Designing a minibinder against a nuclear transport factor 2 family protein

A phenylalanine on a β-strand, with valines and an isoleucine for neighbours, is the landmark of this site on a nuclear transport factor 2 family protein from Pseudonocardiales. The binder is a 65-residue helical miniprotein. The structures discussed here are computed models, and every effect on binding is a prediction drawn from them, with nothing measured.

Target sequence: MSDTRADADTIRALEKQRFCAMRDGDVDVLDALYTDEMCYTHSNATRDTKASLLAKIRDQELRCTDVVHEPEDHVVVIGDTAVATGRVIGTVYVNGIAFKQCNRALAVWTRQGGRWRLIAYQSTPIPPVEGGPDQDDRSRRGTP

Starting binder sequence: SEEDLLRTAKFSFWKFKTFVKSPEGKKFHARELLEVAEKVLPRVKDEKIRKILKSYIEEYEEVLK

Folding the sequences together gives this model.
């Protein structure tokens, strides 16, 4: 019988590894973390496969400094499936040009052969906060 | 790629126009988006695309007047 609390902790650690690898452009770590079938949907609705995403990272066409904020992070584990949700605040570098992002993200992990791998990732932009800079700044940065 | 840059800049403009309504929010976001658009523009060679980016820049500048 699986220990869902221990599995959830494992998924939280893997999510941290994934974000660090995206930040560092570590294609080898990402390759090990992704299933071959992985589908990566960006907040602007464009899609990458495992191969096309890794190529963009390898060629320095894409790099992220996204950070998942603890107050909204949730991990649900049911058997060999885990869903991690949270808020992602950070910067995406597209061909070296910095674009800020603030998204709610969903990551689906699957356990295959005793190993957890990411099979799907999708993010949805959090609309910029209407009003003054204090409200906008908190929304774009996430946490109070 | 230039296509990824354009797509990202267009998406940033779309979010700005769609969701940012208050004058204070517009000034806050337009300041940042103008800087980014000005960095993107010289990276794009297609003249139709450059015209689109220039229109975004003009809109951001108008907000900042």
């Amino acid at each position: 019988m699986s220990d869902t609390r221990a599995d959830a902790d494992t998924i939280r650690a893997l999510e941290k590894q994934r974000f660090c690898a995206m930040r560092d452009g570590d294609v080898d770590v990402l390759d090990a973390l992704y299933t071959d079938e992985m589908c990566y949907t960006h907040s602007n609705a464009t899609r990458d496969t495992k191969a096309s995403l890794l190529a963009k990272i390898r060629d320095q066409e894409l790099r992220c400094t996204d950070v998942v904020h603890e107050p909204e992070d949730h991990v649900v584990v049911i058997g060999d499936t885990a869903v991690a949700t949270g808020r992602v605040i950070g910067t995406v570098y597209v061909n070296g040009i910095a674009f800020k992002q603030c998204n709610r993200a969903l990551a689906v992990w699957t356990r295959q052969g005793g190993r957890w791998r990411l099979i799907a990732y999708q993010s949805t932009p959090i609309p910029p906060v209407e009003g003054g800079p204090d409200q906008d700044d908190r929304s774009r940065r996430g946490t109070p | 790629s230039e296509e990824d840059l354009l797509r990202t800049a267009k998406f940033s403009f779309w979010k700005f126009k769609t969701f940012v309504k208050s004058p204070e929010g517009k000034k806050f976001h337009a300041r940042e988006l103008l800087e980014v658009a000005e960095k993107v523009l010289p990276r794009v060679k297609d003249e139709k695309i450059r015209k689109i980016l220039k229109s975004y820049i003009e809109e951001y500048e108008e907000v900042l007047k």

In the starting model, the binder's first helix lays Leu5 and Thr8 against the target's Val94 and Phe99, while its second helix brings Val36 to Phe99 and Val40 to Ile97. Binder residues Phe19, Val20 and Lys21 meet a proline-rich target loop running from Pro127 to Pro133. Each replacement below is made in the binder, on the best design so far.

1. The predicted effect of F11Y/V36L on binding, judged against the starting design, is a reduction. Binder Phe11, on the first helix, rests against the target's Ser43, Asn44 and Pro125, and Val36, on the second, against Phe99. Both replacements add bulk at an existing contact, and the variant cannot be placed on the target with confidence. Crowding is plausible, but we cannot say which change is responsible, and neither is kept.

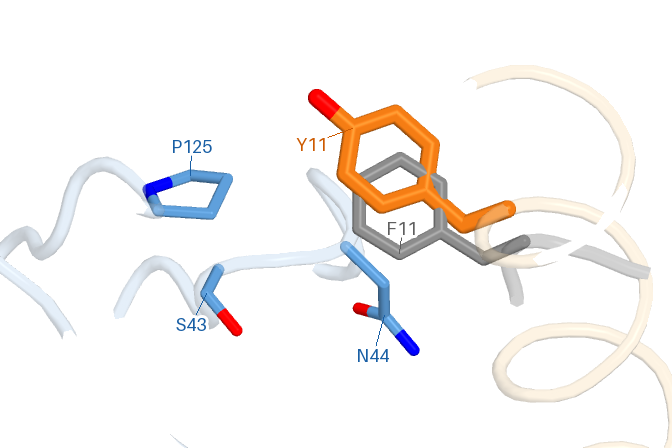
The F11Y replacement beside target Ser43, Asn44 and Pro125, with the old side chain in gray, the new one in orange and the target's residues in blue. These views use one predicted model apiece and draw its polar contacts as dashes; the text follows the consensus of the predictions, so the two can differ.

2. For D4L, the modelled consequence is strengthened binding. Asp4, near the start of the binder's first helix, holds its negative charge close to that of target Glu61. Leucine lies against both Glu61 and Val94, so the gain probably comes from relieving a repulsion and adding nonpolar contact in one step. This becomes the best design so far.

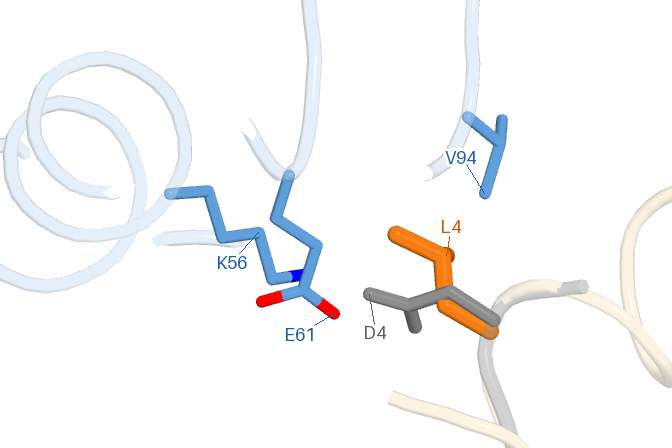
The D4L replacement with target Lys56, Glu61 and Val94.

3. G25L is expected to render the binder far less potent at binding the target than the best design so far. Gly25, in the binder's second helix, only grazes target Glu130 and Gly131, and with leucine there no reliable arrangement of the complex emerges. The glycine may leave room for the target loop to pass, or the binder's own fold may need it. It stays.

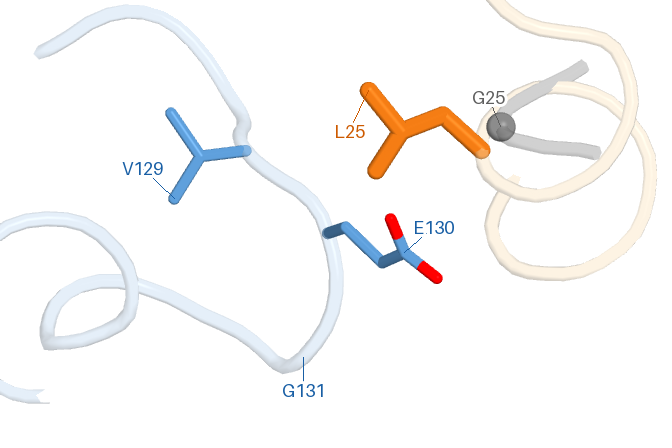
The G25L replacement with target Val129, Glu130 and Gly131.

4. On T8Y, the computed verdict is beneficial. Thr8, on the binder's first helix, already touches target Val94 and Phe99, and tyrosine keeps those contacts while extending to Val92. A broad aromatic ring presumably covers this hydrophobic strand surface more fully than a short threonine can. Tyr8 is carried forward alongside Leu4.

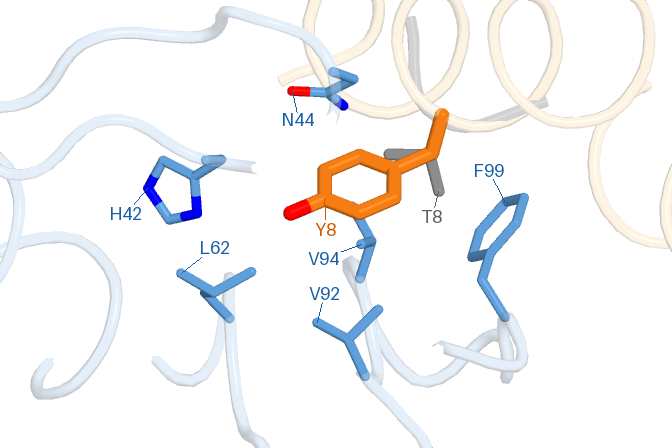
The T8Y replacement with target His42, Asn44, Leu62, Val92, Val94 and Phe99.

5. The effect of S1N, judged against the best design so far, is a large predicted reduction in binding. By this stage the binder's N-terminal serine hydrogen-bonds to target Glu61 through both its backbone and its side chain. The asparagine variant has no convincing docked position. Its longer amide may be unable to reproduce the compact geometry of that pairing, although this hardly accounts for so large a loss. Ser1 is retained.

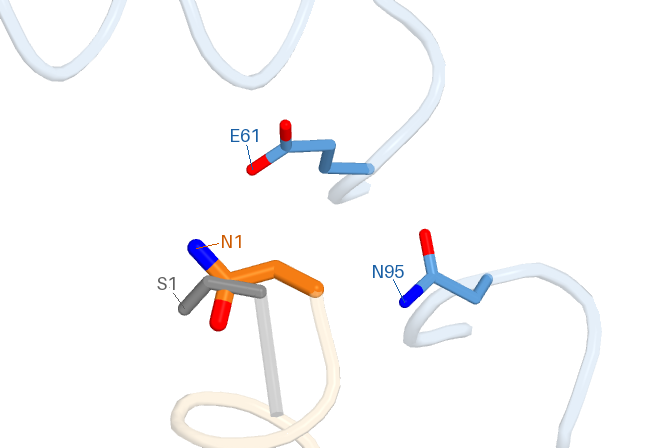
The S1N replacement with target Glu61 and Asn95.

6. The consequence of Y8R/F11H is greatly weakened binding in the prediction. These first-helix replacements remove the tyrosine that covers target Val92, Val94 and Phe99, along with the phenylalanine beside Ser43, Asn44 and Pro125, and the binding mode becomes uncertain. A charged arginine on a hydrophobic patch is the natural suspect, but this design cannot separate the two changes. The pair is set aside.

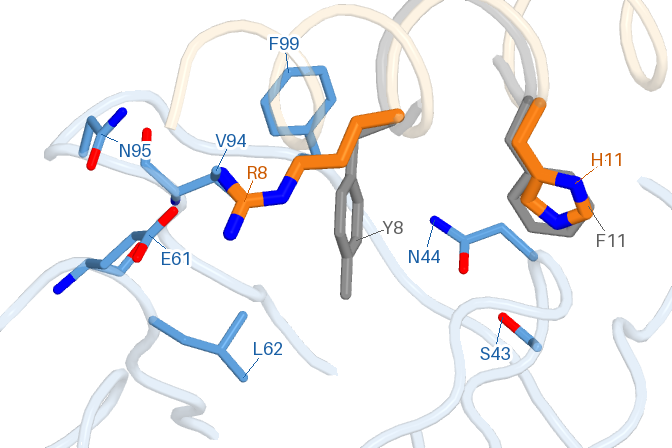
The Y8R/F11H variant laid onto the earlier design's pose, with target Ser43, Asn44, Glu61, Leu62, Val94, Asn95 and Phe99.

7. Y8E may leave the binder less potent than the best design so far, according to the model. Glutamate still touches target Val94 and Phe99 and finds a hydrogen bond to Asn44, but it loses the tyrosine's contact with Val92. That bond seems poor compensation for giving up the ring and putting a carboxylate against nonpolar side chains. Tyr8 stays, having now outperformed both a small polar residue and an acidic one.

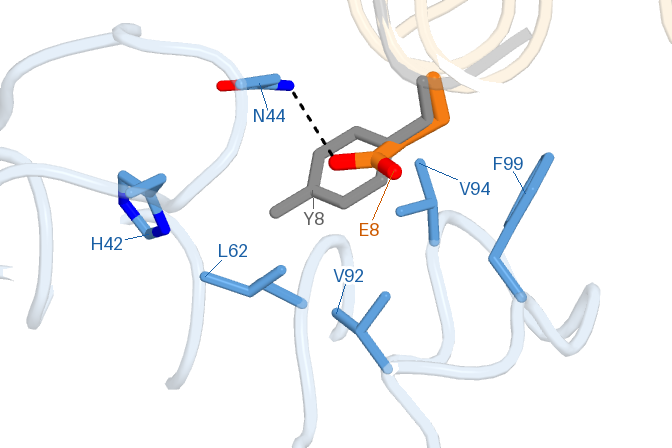
The Y8E replacement with target His42, Asn44, Leu62, Val92, Val94 and Phe99.

8. Modelling R7Y gives a detrimental verdict. Arg7, on the binder's first helix, makes a hydrogen bond to target Thr46, whereas tyrosine merely leans on that residue. This polar edge of the site appears to suit a long, flexible hydrogen-bond donor better than a ring, even though a ring does well at the very next binder position. Arg7 is kept.

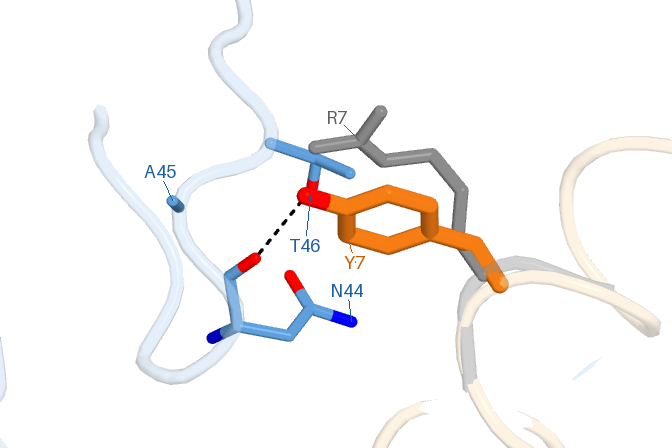
The R7Y replacement with target Asn44, Ala45 and Thr46.

9. For V20A, the computed effect on binding is a reduction relative to the best design so far. Val20, in the loop between the binder's first two helices, sits against target Pro128. Alanine no longer reaches the proline and only brushes Glu130. A proline ring offers a small nonpolar surface, and the valine's methyl groups are probably needed to meet it, so Val20 remains.

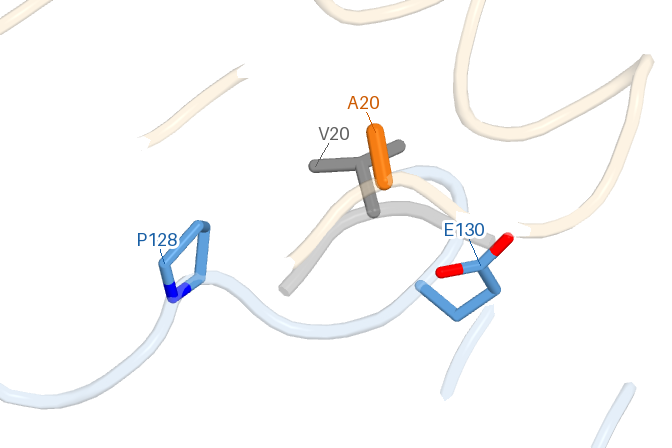
The V20A replacement with target Pro128 and Glu130.

10. With S12D/H29Y, the predicted consequence is strengthened binding. Position 12, on the binder's first helix, makes only glancing contact with target Phe99 as either serine or aspartate. On the second helix, Tyr29 preserves the histidine's hydrogen bond to the backbone of target Val129 and adds packing against Pro128 and Gly132. Binder Val40 also gains contact with Phe99. Aromatic rings pack well on proline, which makes the tyrosine an appealing explanation, but neither replacement is tested alone. Both go forward in the new best design.

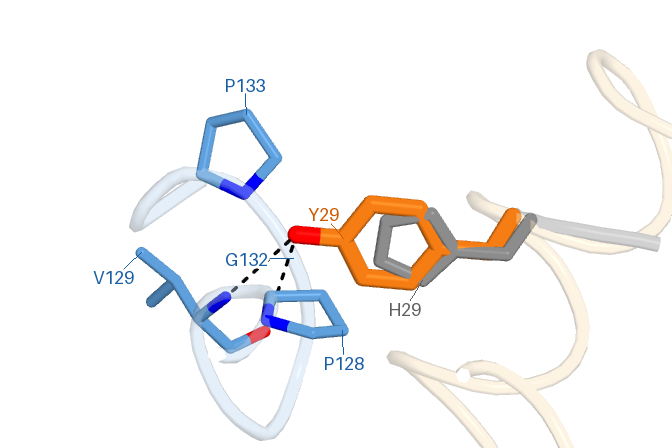
The H29Y replacement with target Pro128, Val129, Gly132 and Pro133.

11. F11H is predicted to make the binder more potent than the best design so far. Histidine gives up the phenylalanine's contact with target Pro125, but stays against Ser43 and Asn44 and adds a hydrogen bond to the Ser43 backbone. A compact polar ring apparently suits this polar turn better than a purely hydrophobic one. The result also points to Y8R as the likelier problem in design 6, though the surrounding sequence has changed since then. His11 is adopted.

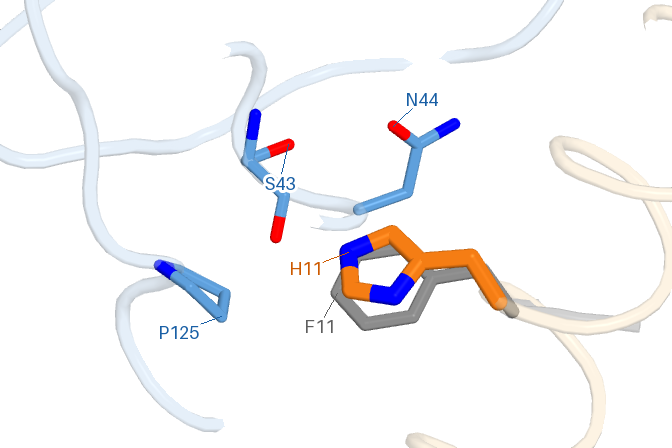
The F11H replacement with target Ser43, Asn44 and Pro125.

12. For S22T, the verdict from the model is inconsequential. Ser22, in the binder's connecting loop, hydrogen-bonds to target Glu130 through its backbone and its side chain, and threonine keeps only the backbone bond. The side-chain bond therefore seems to contribute little, as is often true of bonds that compete with water. With no clear gain, Ser22 stays.

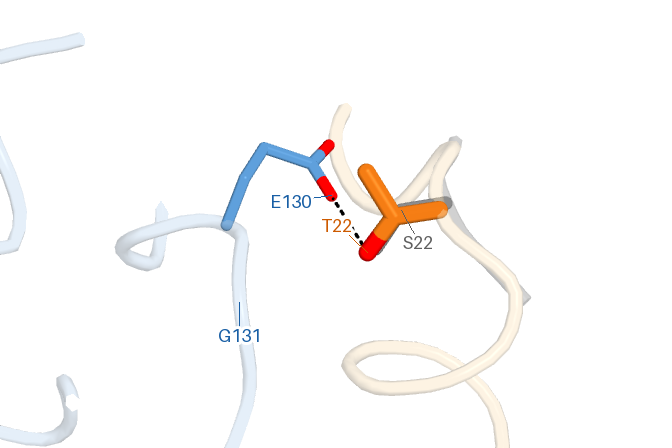
The S22T replacement with target Glu130 and Gly131.

13. The expected effect of K21R/F28D on binding, judged against the best design so far, is about neutral, although the contacts shift considerably. In the binder's loop, Lys21 bonds to target Glu130 through its backbone, while arginine instead lies against that glutamate and forms a salt bridge. On the second helix, Phe28 rests on target Pro133 and Arg138, and aspartate holds no lasting contact. Binder Phe19, Val20 and Tyr29 all lose their packing on Pro128. In exchange, binder His11 gains a hydrogen bond to Ser43, Trp14 meets Pro125, and Lys15 bonds to the backbone of target Lys100. Gains and losses may cancel, so neither replacement can be called neutral by itself, and neither is kept.

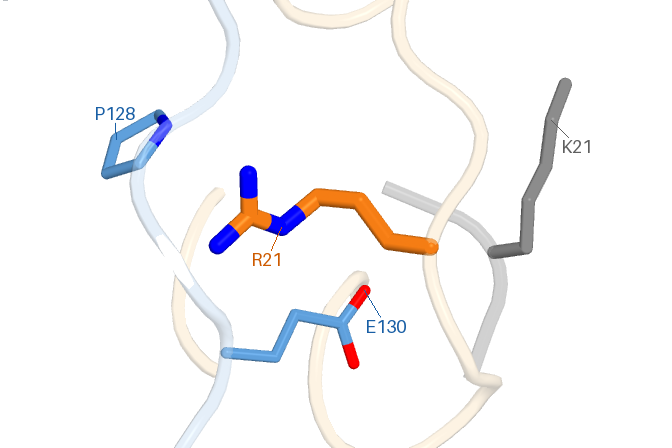
The K21R replacement with target Pro128 and Glu130.

14. The computed consequence of L5F is weakened binding. Leu5, on the binder's first helix, fits among target Val94, Ile97 and Phe99. Phenylalanine keeps Val94 and Ile97 but trades Phe99 for the polar Asn95. Shape seems to matter here as well as hydrophobicity, with the branched leucine settling where a flat ring does not. Leu5 is retained.

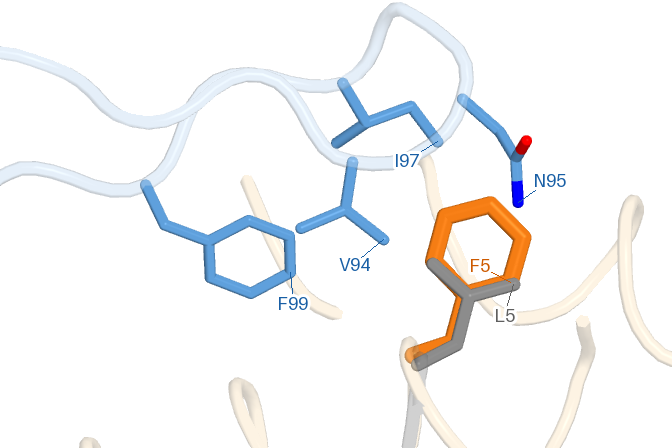
The L5F replacement with target Val94, Asn95, Ile97 and Phe99.

15. K27R should, by prediction, leave the binder about as potent as the best design so far. Neither lysine nor arginine at this second-helix position stays in touch with the target. Exchanging one positive side chain for another away from the interface gives little reason for a change, and Lys27 stays.

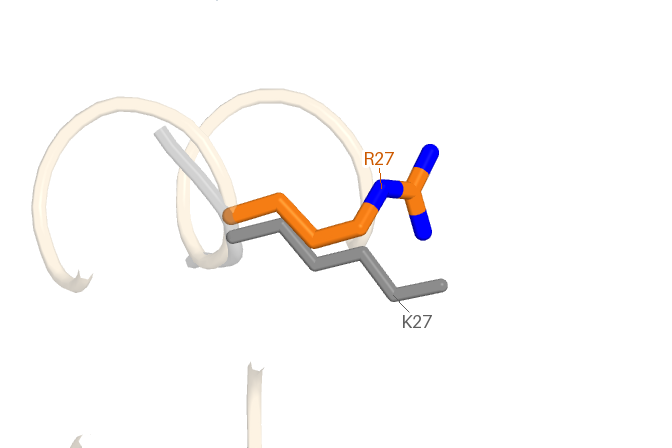
The K27R replacement, with no target residue close enough to be drawn.

16. For L4K, the predicted verdict is strongly detrimental. Binder Leu4 now lies against target Lys56, Glu61 and Val94, and the lysine variant cannot be docked with any assurance. One might expect lysine to pair with Glu61, but it would also bring a positive charge near Lys56 and a polar tip near Val94. Since leucine does better than both aspartate and lysine, this position seems to prefer an uncharged, hydrophobic side chain. Leu4 is kept.

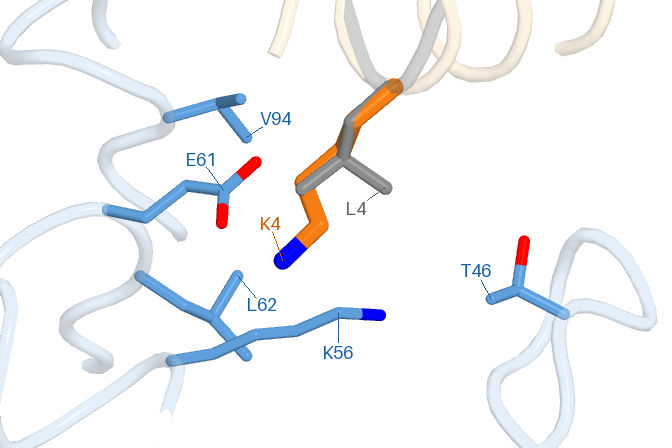
The L4K variant laid onto the earlier design's pose, with target Thr46, Lys56, Glu61, Leu62 and Val94.

The best design overall is design 11, which carries D4L/T8Y/F11H/S12D/H29Y. It is predicted to bind far better than the starting design, and its interface is modelled with confidence.

Final binder sequence: SEELLLRYAKHDFWKFKTFVKSPEGKKFYARELLEVAEKVLPRVKDEKIRKILKSYIEEYEEVLK

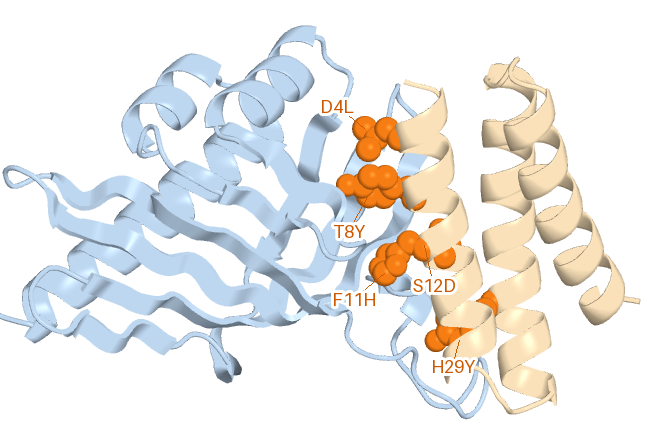
The whole final complex, with the target in pale blue, the binder in pale orange and the side chains that differ from the start as orange spheres.

The predictions favor, first, well-fitted cover for the target's hydrophobic strand surface at Val92, Val94, Ile97 and Phe99. In the binder, that means leucines at positions 4 and 5 and an aromatic ring at 8, accompanied by Val36 and Val40. Around that patch they favor specific hydrogen bonds, from binder Ser1 to target Glu61, Arg7 to Thr46, and His11 to the Ser43 backbone. Binder Glu32 also pairs with target Lys100, and Arg43 with the Asn95 backbone, though neither is varied here.

Along the target's proline-rich loop, the favored design keeps binder Gly25 and sets Phe19, Val20 and Tyr29 against Pro128, with the caveat that Tyr29 is tested only together with Asp12. Conservative replacements at binder positions 22 and 27 make little predicted difference. The models argue against charge at positions 4 and 8, an aromatic ring at 5 or 7, asparagine at 1, trimming the valine at 20, and a bulky side chain at 25.